User: Which surface does this nanobody cover on its target, a bacterial HTH arsR-type domain-containing protein?

Target: MLIDQIKALASDIRMQMLEWLKDPEGNFPPQGHGAPKEIGICMTHLQHKAALSASSTSSHLAILQQAGLVEATRIGKWTYFRRNESALAAFAEQLKREL

Starting nanobody: QVQLVESGGGLVQAGGSLRLSCAVSGRIDSFYSVGWFRQAPGKEREFVAGIFWAYGNTYVADSAKGRFTISRDNAKNSVYLQMDSLKPEDTALYYCAAGGQDQSDDFLTVEDVDYWGQGTQVTVSS

The two are predicted to dock like this:
């Protein structure tokens, strides 16, 4: 829903995480699982790049995920996050129409 | 095929220093931590110090703060534990360990370790 997406994006760090995830290979160290565009970036990489605690990083990513703006994949002990490009595109188009 | 090989243990007088080395062979994912645990006779393994593999941030258990320093030499693919102001209660078998998890801000736990070294003995005489 539009208002939930707006609330999720009302954070400099959450906007920054989305920006970094536009170019995962350019913004993060290599990782051993899958293509980063398909599986996403390990939360630990987002944590260190943002200079946040693990719990704070998890809370920010949960807000984005609950709004449908990122998707998560868990493999073993590790959680990978990627942009939901169709949701972000739909949000941008809806914002254009309503504002 | 990750192997962790410790060295540098030995016998030392209280107040002395030792430097432990852990040579890392094979590939460790960039989001792992590498660190040191220790186990005194009759006790559980306990975390001592760790370093994030890709980032170099370090974290040290309260019992070792101010006395132990962990560092990494990227060229030698090695992790070091500099132990200063040693006490008899530091006597233990010291293990290099690699692992991690992303669920909490807690130190690396035994359950989070994927690769263990064989251990190197540190004995501190009073």
């Amino acid at each position: 829903m539009l208002i939930d997406q707006i609330k999720a994006l009302a954070s400099d760090i959450r906007m920054q995480m989305l920006e970094w995830l536009k170019d995962p290979e350019g913004n993060f160290p290599p990782q051993g699982h899958g293509a980063p565009k398909e599986i996403g970036i390990c939360m630990t990489h987002l944590q260190h790049k943002a200079a946040l605690s693990a719990s704070s990083t998890s809370s920010h990513l949960a807000i984005l995920q609950q709004a449908g703006l990122v998707e998560a994949t868990r493999i073993g002990k590790w959680t990978y996050f990627r942009r939901n490009e169709s949701a972000l595109a739909a949000f941008a188009e809806q914002l254009k129409r309503e504002l | 095929q990750v192997q962790l090989v410790e060295s540098g243990g030995g016998l030392v007088q209280a107040g002395g220093s030792l430097r432990l080395s852990c040579a890392v062979s094979g590939r460790i994912d960039s989001f792992y931590s590498v660190g040191w645990f220790r186990q005194a006779p009759g006790k559980e393994r306990e975390f001592v110090a760790g370093i994030f593999w890709a980032y170099g941030n370090t974290y040290v258990a309260d019992s070792a703060k101010g006395r132990f320093t962990i560092s990494r030499d990227n060229a030698k693919n090695s992790v070091y534990l500099q132990m200063d102001s040693l006490k008899p209660e530091d006597t233990a078998l010291y293990y290099c360990a690699a692992g991690g998890q992303d669920q909490s801000d807690d130190f690396l736990t035994v359950e989070d370790v994927d690769y263990w070294g064989q251990g190197t003995q540190v004995t501190v005489s009073s």

Advisor: It covers the target's loop around P30, a helical face bearing H45 and H48, a patch around A54, and the strands and turn from R74 to Y80. Numbering is sequential along each chain, with no antibody scheme. The structures are modeled, so every effect on binding is a prediction rather than a measurement. Each mutant is built on and compared with the incumbent, the best design so far.

User: For binding, is Y32G/Y55W an upgrade or a downgrade?

Advisor: Binder Y32 in CDR1 rests on target W78, while Y55 in CDR2 lies against target P29, H45 and H48 and hydrogen-bonds to H45. The mutant is a predicted downgrade, so the starting design stays. It has no reliable pose, leaving the new contacts unknown, and either substitution could be responsible.

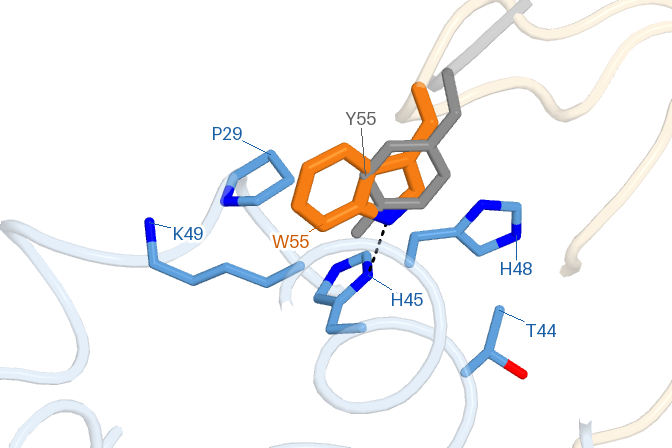
Y55W near target P29, H45 and H48, with the old side chain gray, the new one orange and target residues blue. Throughout, dashed lines are the polar contacts of just the one model drawn; a bond that most other predictions lack is treated as absent in the text.

User: What does S30L/F52Q do to affinity?

Advisor: Binder S30 in CDR1 hydrogen-bonds to the target's P30 backbone and H45, and F52 in CDR2 leans on target H48. The pair lowers predicted affinity sharply and is dropped. The binder cannot be placed with confidence. Leucine lacks serine's hydroxyl, which may matter, but this mutant cannot separate the two effects.

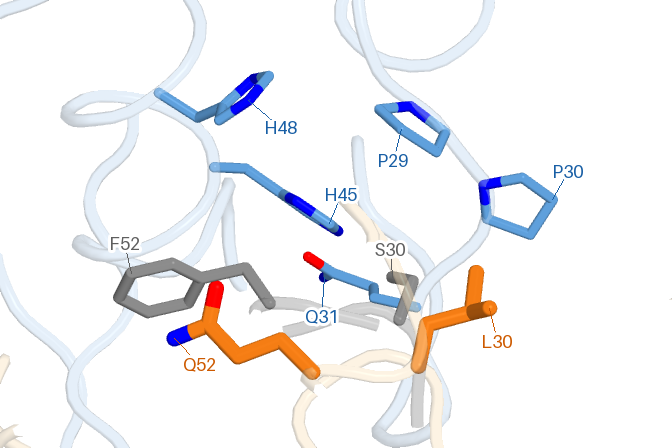
S30L/F52Q near target P30, H45 and H48.

User: Report the expected outcome of F31N/F52T relative to the incumbent.

Advisor: Binder F31 in CDR1 contacts target Q31, C42, T44, H45 and W78, and F52 meets target H48. Binding is likely improved, and this mutant becomes the incumbent. N31 keeps target C42 and W78, while T52 still reaches H48. Smaller polar side chains may suit this fairly polar surface better than two phenyl rings, though neither substitution can take the credit alone.

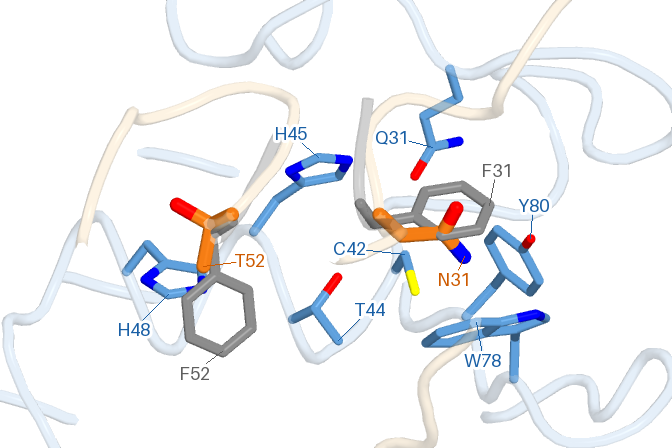
F31N/F52T near target C42, T44, H45, H48 and W78.

User: Is Y32E a neutral change as far as binding goes?

Advisor: Binder Y32 sets its ring against target W78. Yes, the change is predicted to be about neutral, and the incumbent keeps tyrosine. Glutamate only grazes W78, which suggests that this particular aromatic contact contributes little.

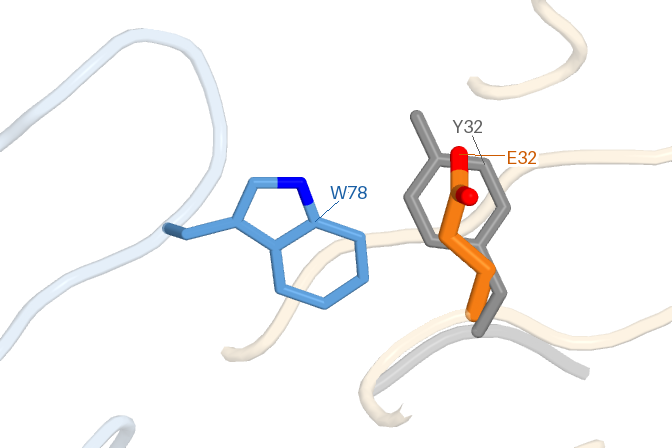
Y32E beside target W78.

User: Should I worry about binding with D105S?

Advisor: Binder D105 in CDR3 hydrogen-bonds to the backbone of target A54 and S55 and to the S55 side chain. Yes, binding is predicted to worsen greatly, so aspartate stays. Serine makes no lasting contact, and binder Y55 loses its bond to target H45, although N31 gains one there. Serine is probably too short to replace a carboxylate that accepts several hydrogen bonds.

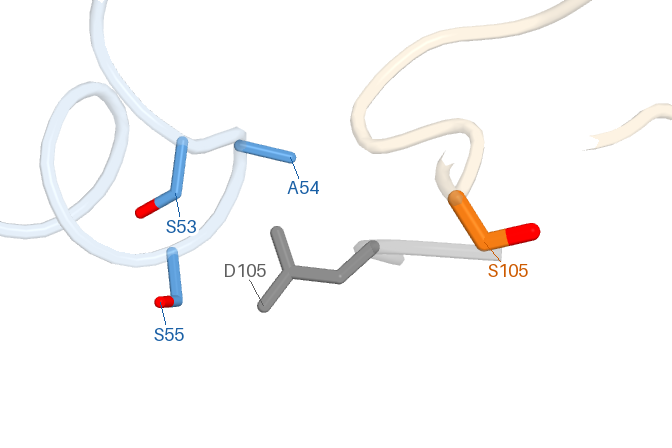
D105S near target S53, A54 and S55.

User: Is Y55N an upgrade or a downgrade?

Advisor: Binder Y55 lies across target P29, H45 and H48, with a hydrogen bond to H45. This is a large predicted downgrade, and the incumbent stands. No dependable pose emerges, but a reasonable inference is that asparagine, although able to hydrogen-bond, lacks tyrosine's reach and flat packing surface.

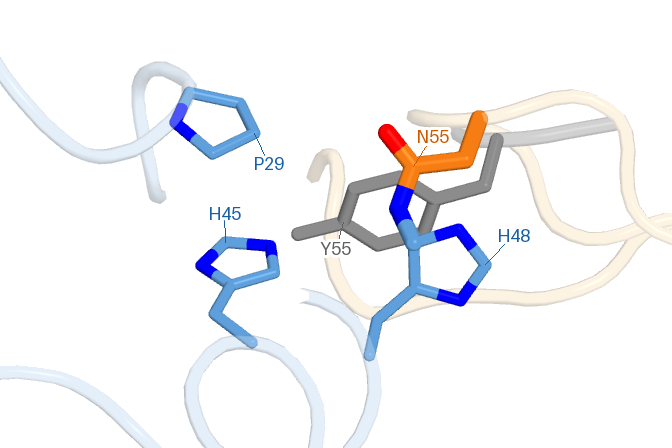
Y55N near target P29, H45 and H48.

User: What does T52Q do to affinity?

Advisor: Binder T52 sits against target H48. The substitution raises predicted affinity, so Q52 joins N31 in the incumbent. Glutamine only brushes target T44 and H48, and those contacts do not explain the gain. The result does cast suspicion on leucine in the earlier S30L/F52Q mutant, though the background differs.

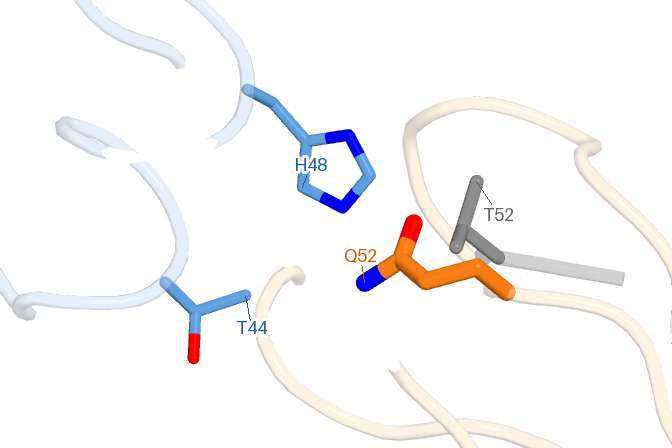
T52Q near target T44 and H48.

User: Report the expected outcome of D102S.

Advisor: Binder D102 in CDR3 forms a salt bridge with target R74, nestles against M43 and W78, pairs backbones with K77, and hydrogen-bonds to T79's backbone and side chain. Binding is likely much impaired, so D102 stays. Serine loses all those partners and merely skims target A54, while binder D105 rearranges its contacts. The carboxylate appears to anchor CDR3 to the target's strands.

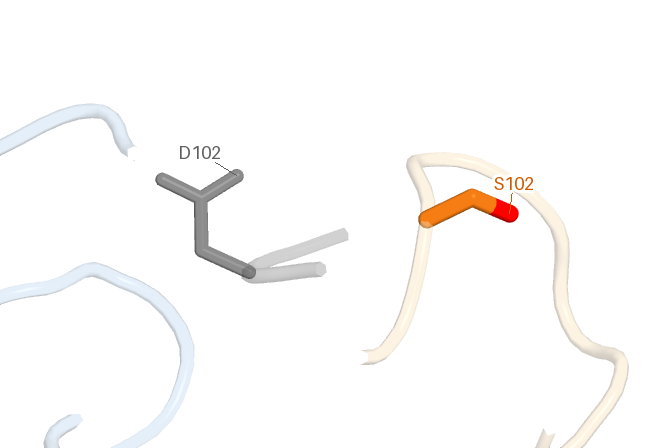
D102S, with the old binder laid onto the new pose and no target residue close enough to be drawn.

User: Is S104W neutral for binding?

Advisor: Binder S104 in CDR3 has only a glancing contact with target A54. No, it is predicted to be detrimental and is left out. Tryptophan hardly reaches target Q47, while binder Q101, D105 and D106 lose contacts with target K77, A54 and H48, respectively. The bulky ring may disturb the loop while offering little in return.

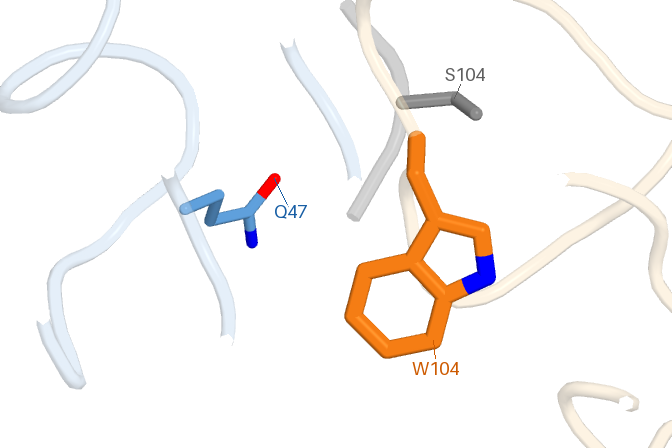
S104W beside target Q47.

User: Is D102L any cause for worry?

Advisor: Binder D102 holds the salt bridge to target R74 and the bonds to T79, alongside M43 and W78. Yes, binding is predicted to worsen severely, and the incumbent is unchanged. Leucine touches only target K77, and binder G100 loses its backbone bond to that residue. Since both a small polar and a similarly shaped nonpolar replacement fall short, charge and hydrogen bonding probably matter more here than filling space.

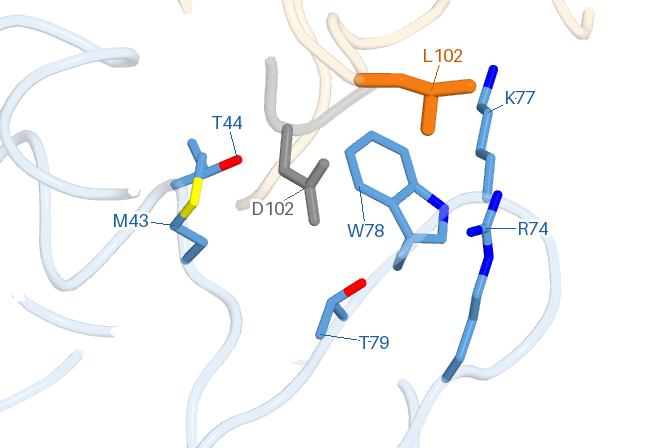
D102L near target M43, R74, K77, W78 and T79.

User: Is S30Q an upgrade or a downgrade?

Advisor: Binder S30 links the target's P30 backbone and H45 through hydrogen bonds. The prediction is a downgrade, so serine remains. Glutamine makes only faint contact with both, and binder D29 loses its bond to the target's G32 backbone. Polarity alone seems insufficient, perhaps because a longer side chain cannot put its polar atoms in the same place.

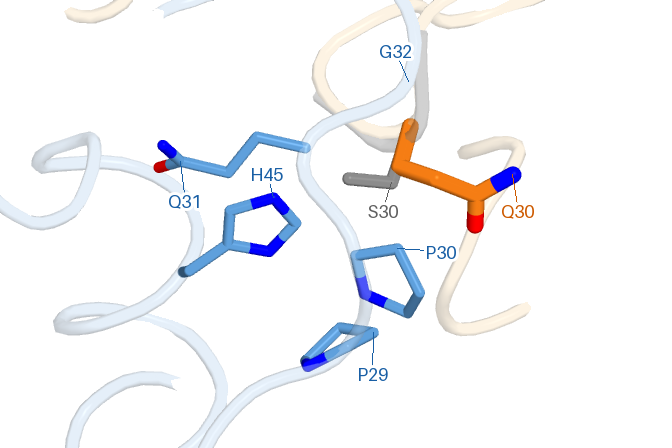
S30Q near target P30, G32 and H45.

User: What does S30H/D105L do to affinity?

Advisor: Binder S30 bonds to target P30 and H45. In this incumbent, D105 hydrogen-bonds to target Q47 and the A54 backbone and rests on A54. The pair lowers predicted affinity greatly and is discarded. Histidine just grazes serine's partners, while leucine lies against target T44, Q47 and A54 without hydrogen bonds. Packing apparently fails to repay the lost polar contacts, though each substitution's share is unknown.

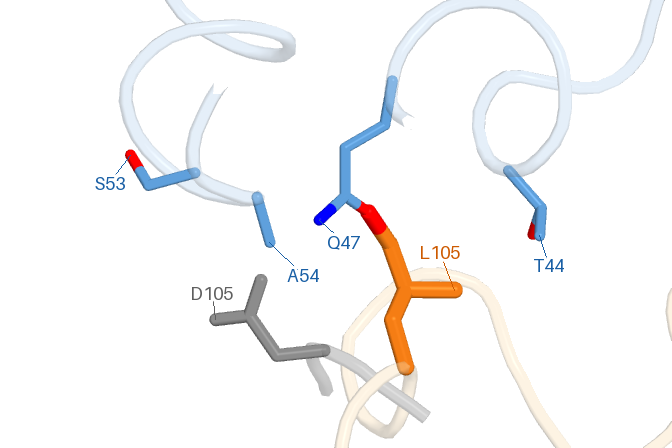
D105L near target T44, Q47, S53 and A54.

User: Report the expected outcome of Y55G.

Advisor: Binder Y55 presses on target H45 and H48 and hydrogen-bonds to H45. Binding is likely far weaker than the incumbent's, so tyrosine stays. Glycine has no stable contact, and binder D29 and D105 also lose hydrogen bonds, although Q52 gains one to target H48. The ring may help position the wider interface as well as covering the histidines.

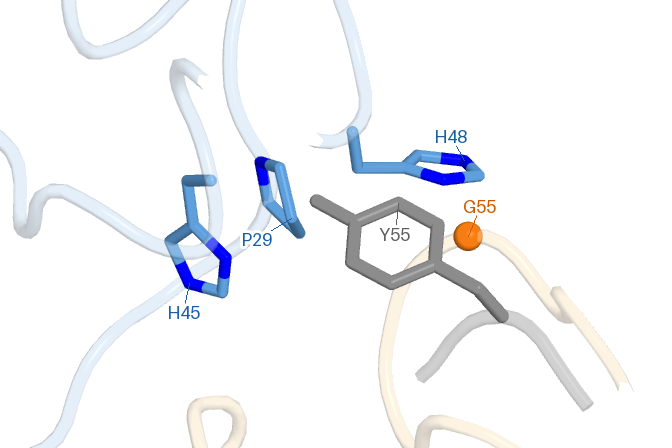
Y55G near target P29, H45 and H48.

User: Is D29H/D112Y a neutral change?

Advisor: Binder D29 in CDR1 touches target Q31 and bonds to the G32 backbone, while D112 in CDR3 bonds through its own backbone to target K77. No, it is predicted to be strongly detrimental, and neither substitution is kept. H29 rests on target G32, and Y112 retains the backbone bond. However, binder D102 loses hydrogen bonds to target K77 and T79. Loosening that anchor could explain the drop, but either substitution might cause it.

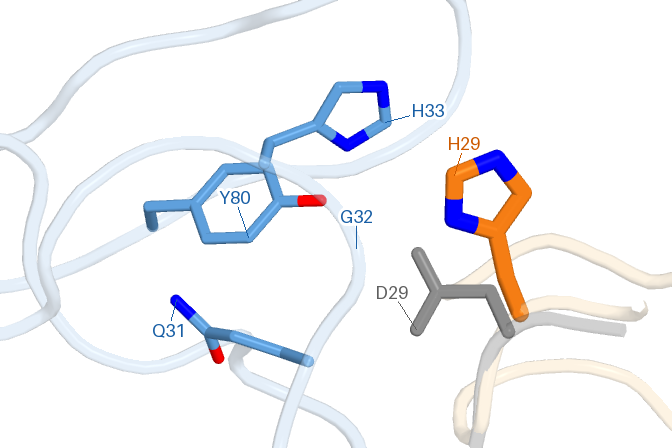
D29H near target Q31, G32, H33 and Y80.

User: Should I be concerned about D105E?

Advisor: Binder D105 engages target Q47 and A54. Yes, binding is predicted to worsen, so the incumbent holds. Glutamate lies against target S53 and A54 and bonds to the A54 and S55 backbone, but lacks the Q47 bond. Keeping the charge seems insufficient, and the extra methylene may place the carboxylate less favorably.

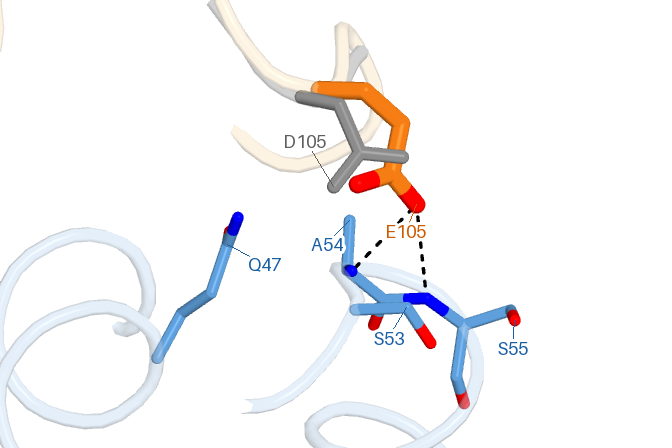
D105E near target Q47, S53, A54 and S55.

User: Is S30P/D105S an upgrade or a downgrade?

Advisor: Binder S30 hydrogen-bonds to target P30 and H45, and D105 to target Q47 and A54. It is a large predicted downgrade and is not carried forward. The new proline sits against target P30 and Q31 without those bonds, the new serine scarcely meets A54, and binder Y55 loses its bond to target H45. D105S alone is already costly in an earlier incumbent, so proline's share is uncertain.

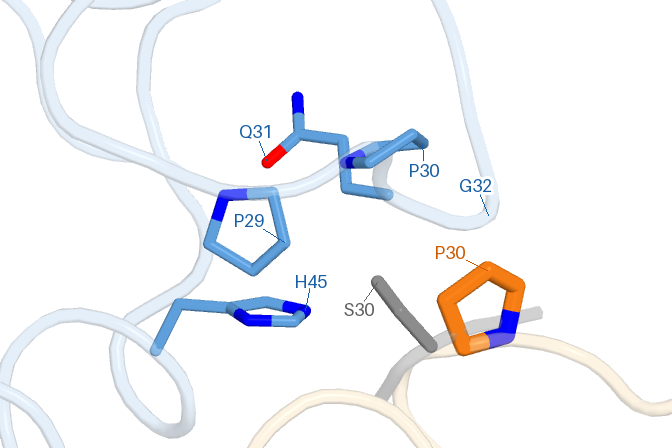
Binder substitution S30P near target P30, Q31 and H45.

User: What does D29N do to affinity?

Advisor: Binder D29 contacts target Q31 and hydrogen-bonds to the G32 backbone. The substitution raises predicted affinity and enters the incumbent. Asparagine only lightly touches target G32 and H33, while binder D106 gains packing against target H48. The local contacts do not explain the gain, though a neutral amide may be cheaper than a carboxylate to shield partly from water.

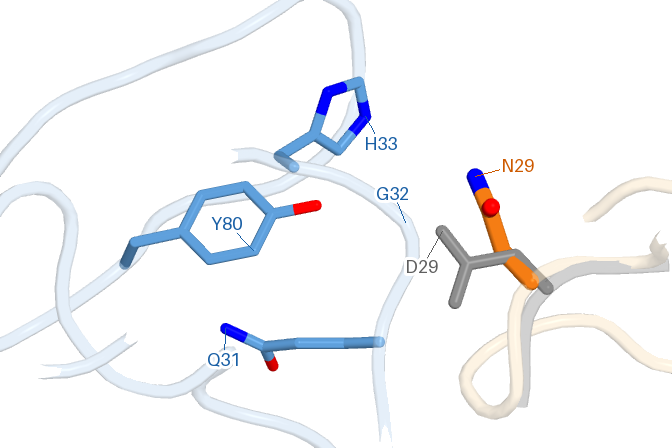
D29N near target Q31, G32, H33 and Y80.

User: Report the expected outcome of Q52F/L108K.

Advisor: Binder Q52 brushes target T44 and H48, while L108 in CDR3 has no persistent target contact. Binding is likely much impaired, so the incumbent stays. F52 settles against target H48 and K108 finds no steady partner. Binder D106 loses its bond to H48, and N31 and D105 lose packing on target T44 and A54. The ring may crowd the area around H48, or lysine may alter CDR3's shape, and this mutant cannot distinguish the two.

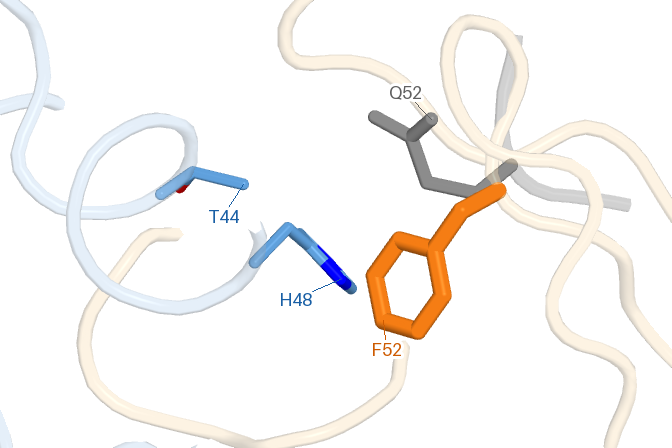
Q52F near target T44 and H48.

User: Which design comes out best overall?

Advisor: It carries D29N/F31N/F52Q relative to the start, has a confidently modeled interface, and is predicted to bind far better.

Its sequence is: QVQLVESGGGLVQAGGSLRLSCAVSGRINSNYSVGWFRQAPGKEREFVAGIQWAYGNTYVADSAKGRFTISRDNAKNSVYLQMDSLKPEDTALYYCAAGGQDQSDDFLTVEDVDYWGQGTQVTVSS

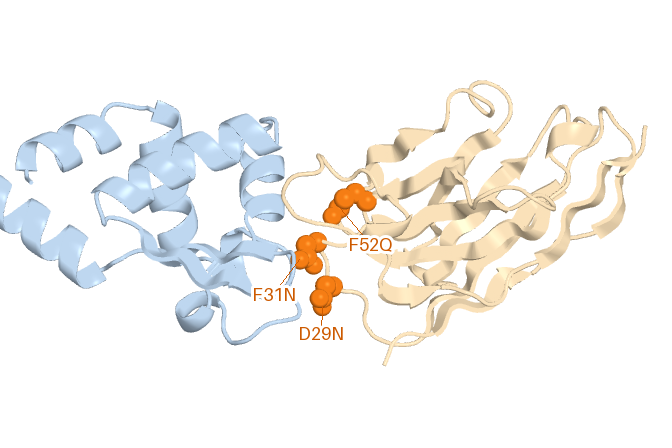
The whole final complex, with the target pale blue, the binder pale orange and the side chains of D29N/F31N/F52Q as orange spheres.

User: What does this target want from a binder?

Advisor: The predictions favor precisely placed polar groups and one key aromatic ring. On the binder, that means aspartate at 102 for target R74 and T79, aspartate at 105 for target Q47 and the A54 backbone, tyrosine at 55 across target H45 and H48, and a small serine at 30 between target P30 and H45. Binder G100, Q101, D112 and D114 also engage target K77, and D106 meets target H48, but no mutant isolates their contributions.

Around that core, the predictions favor neutral amides at binder 29 and 52, with asparagine at 31 supported only as part of a pair. Position 32 tolerates glutamate. They argue against replacing either key aspartate, even with glutamate at 105, shrinking Y55, lengthening S30 or putting a bulky ring at 104. Extra contact is a poor guide by itself, since the substitutions that improve predicted binding here often touch the target less than the residues they replace.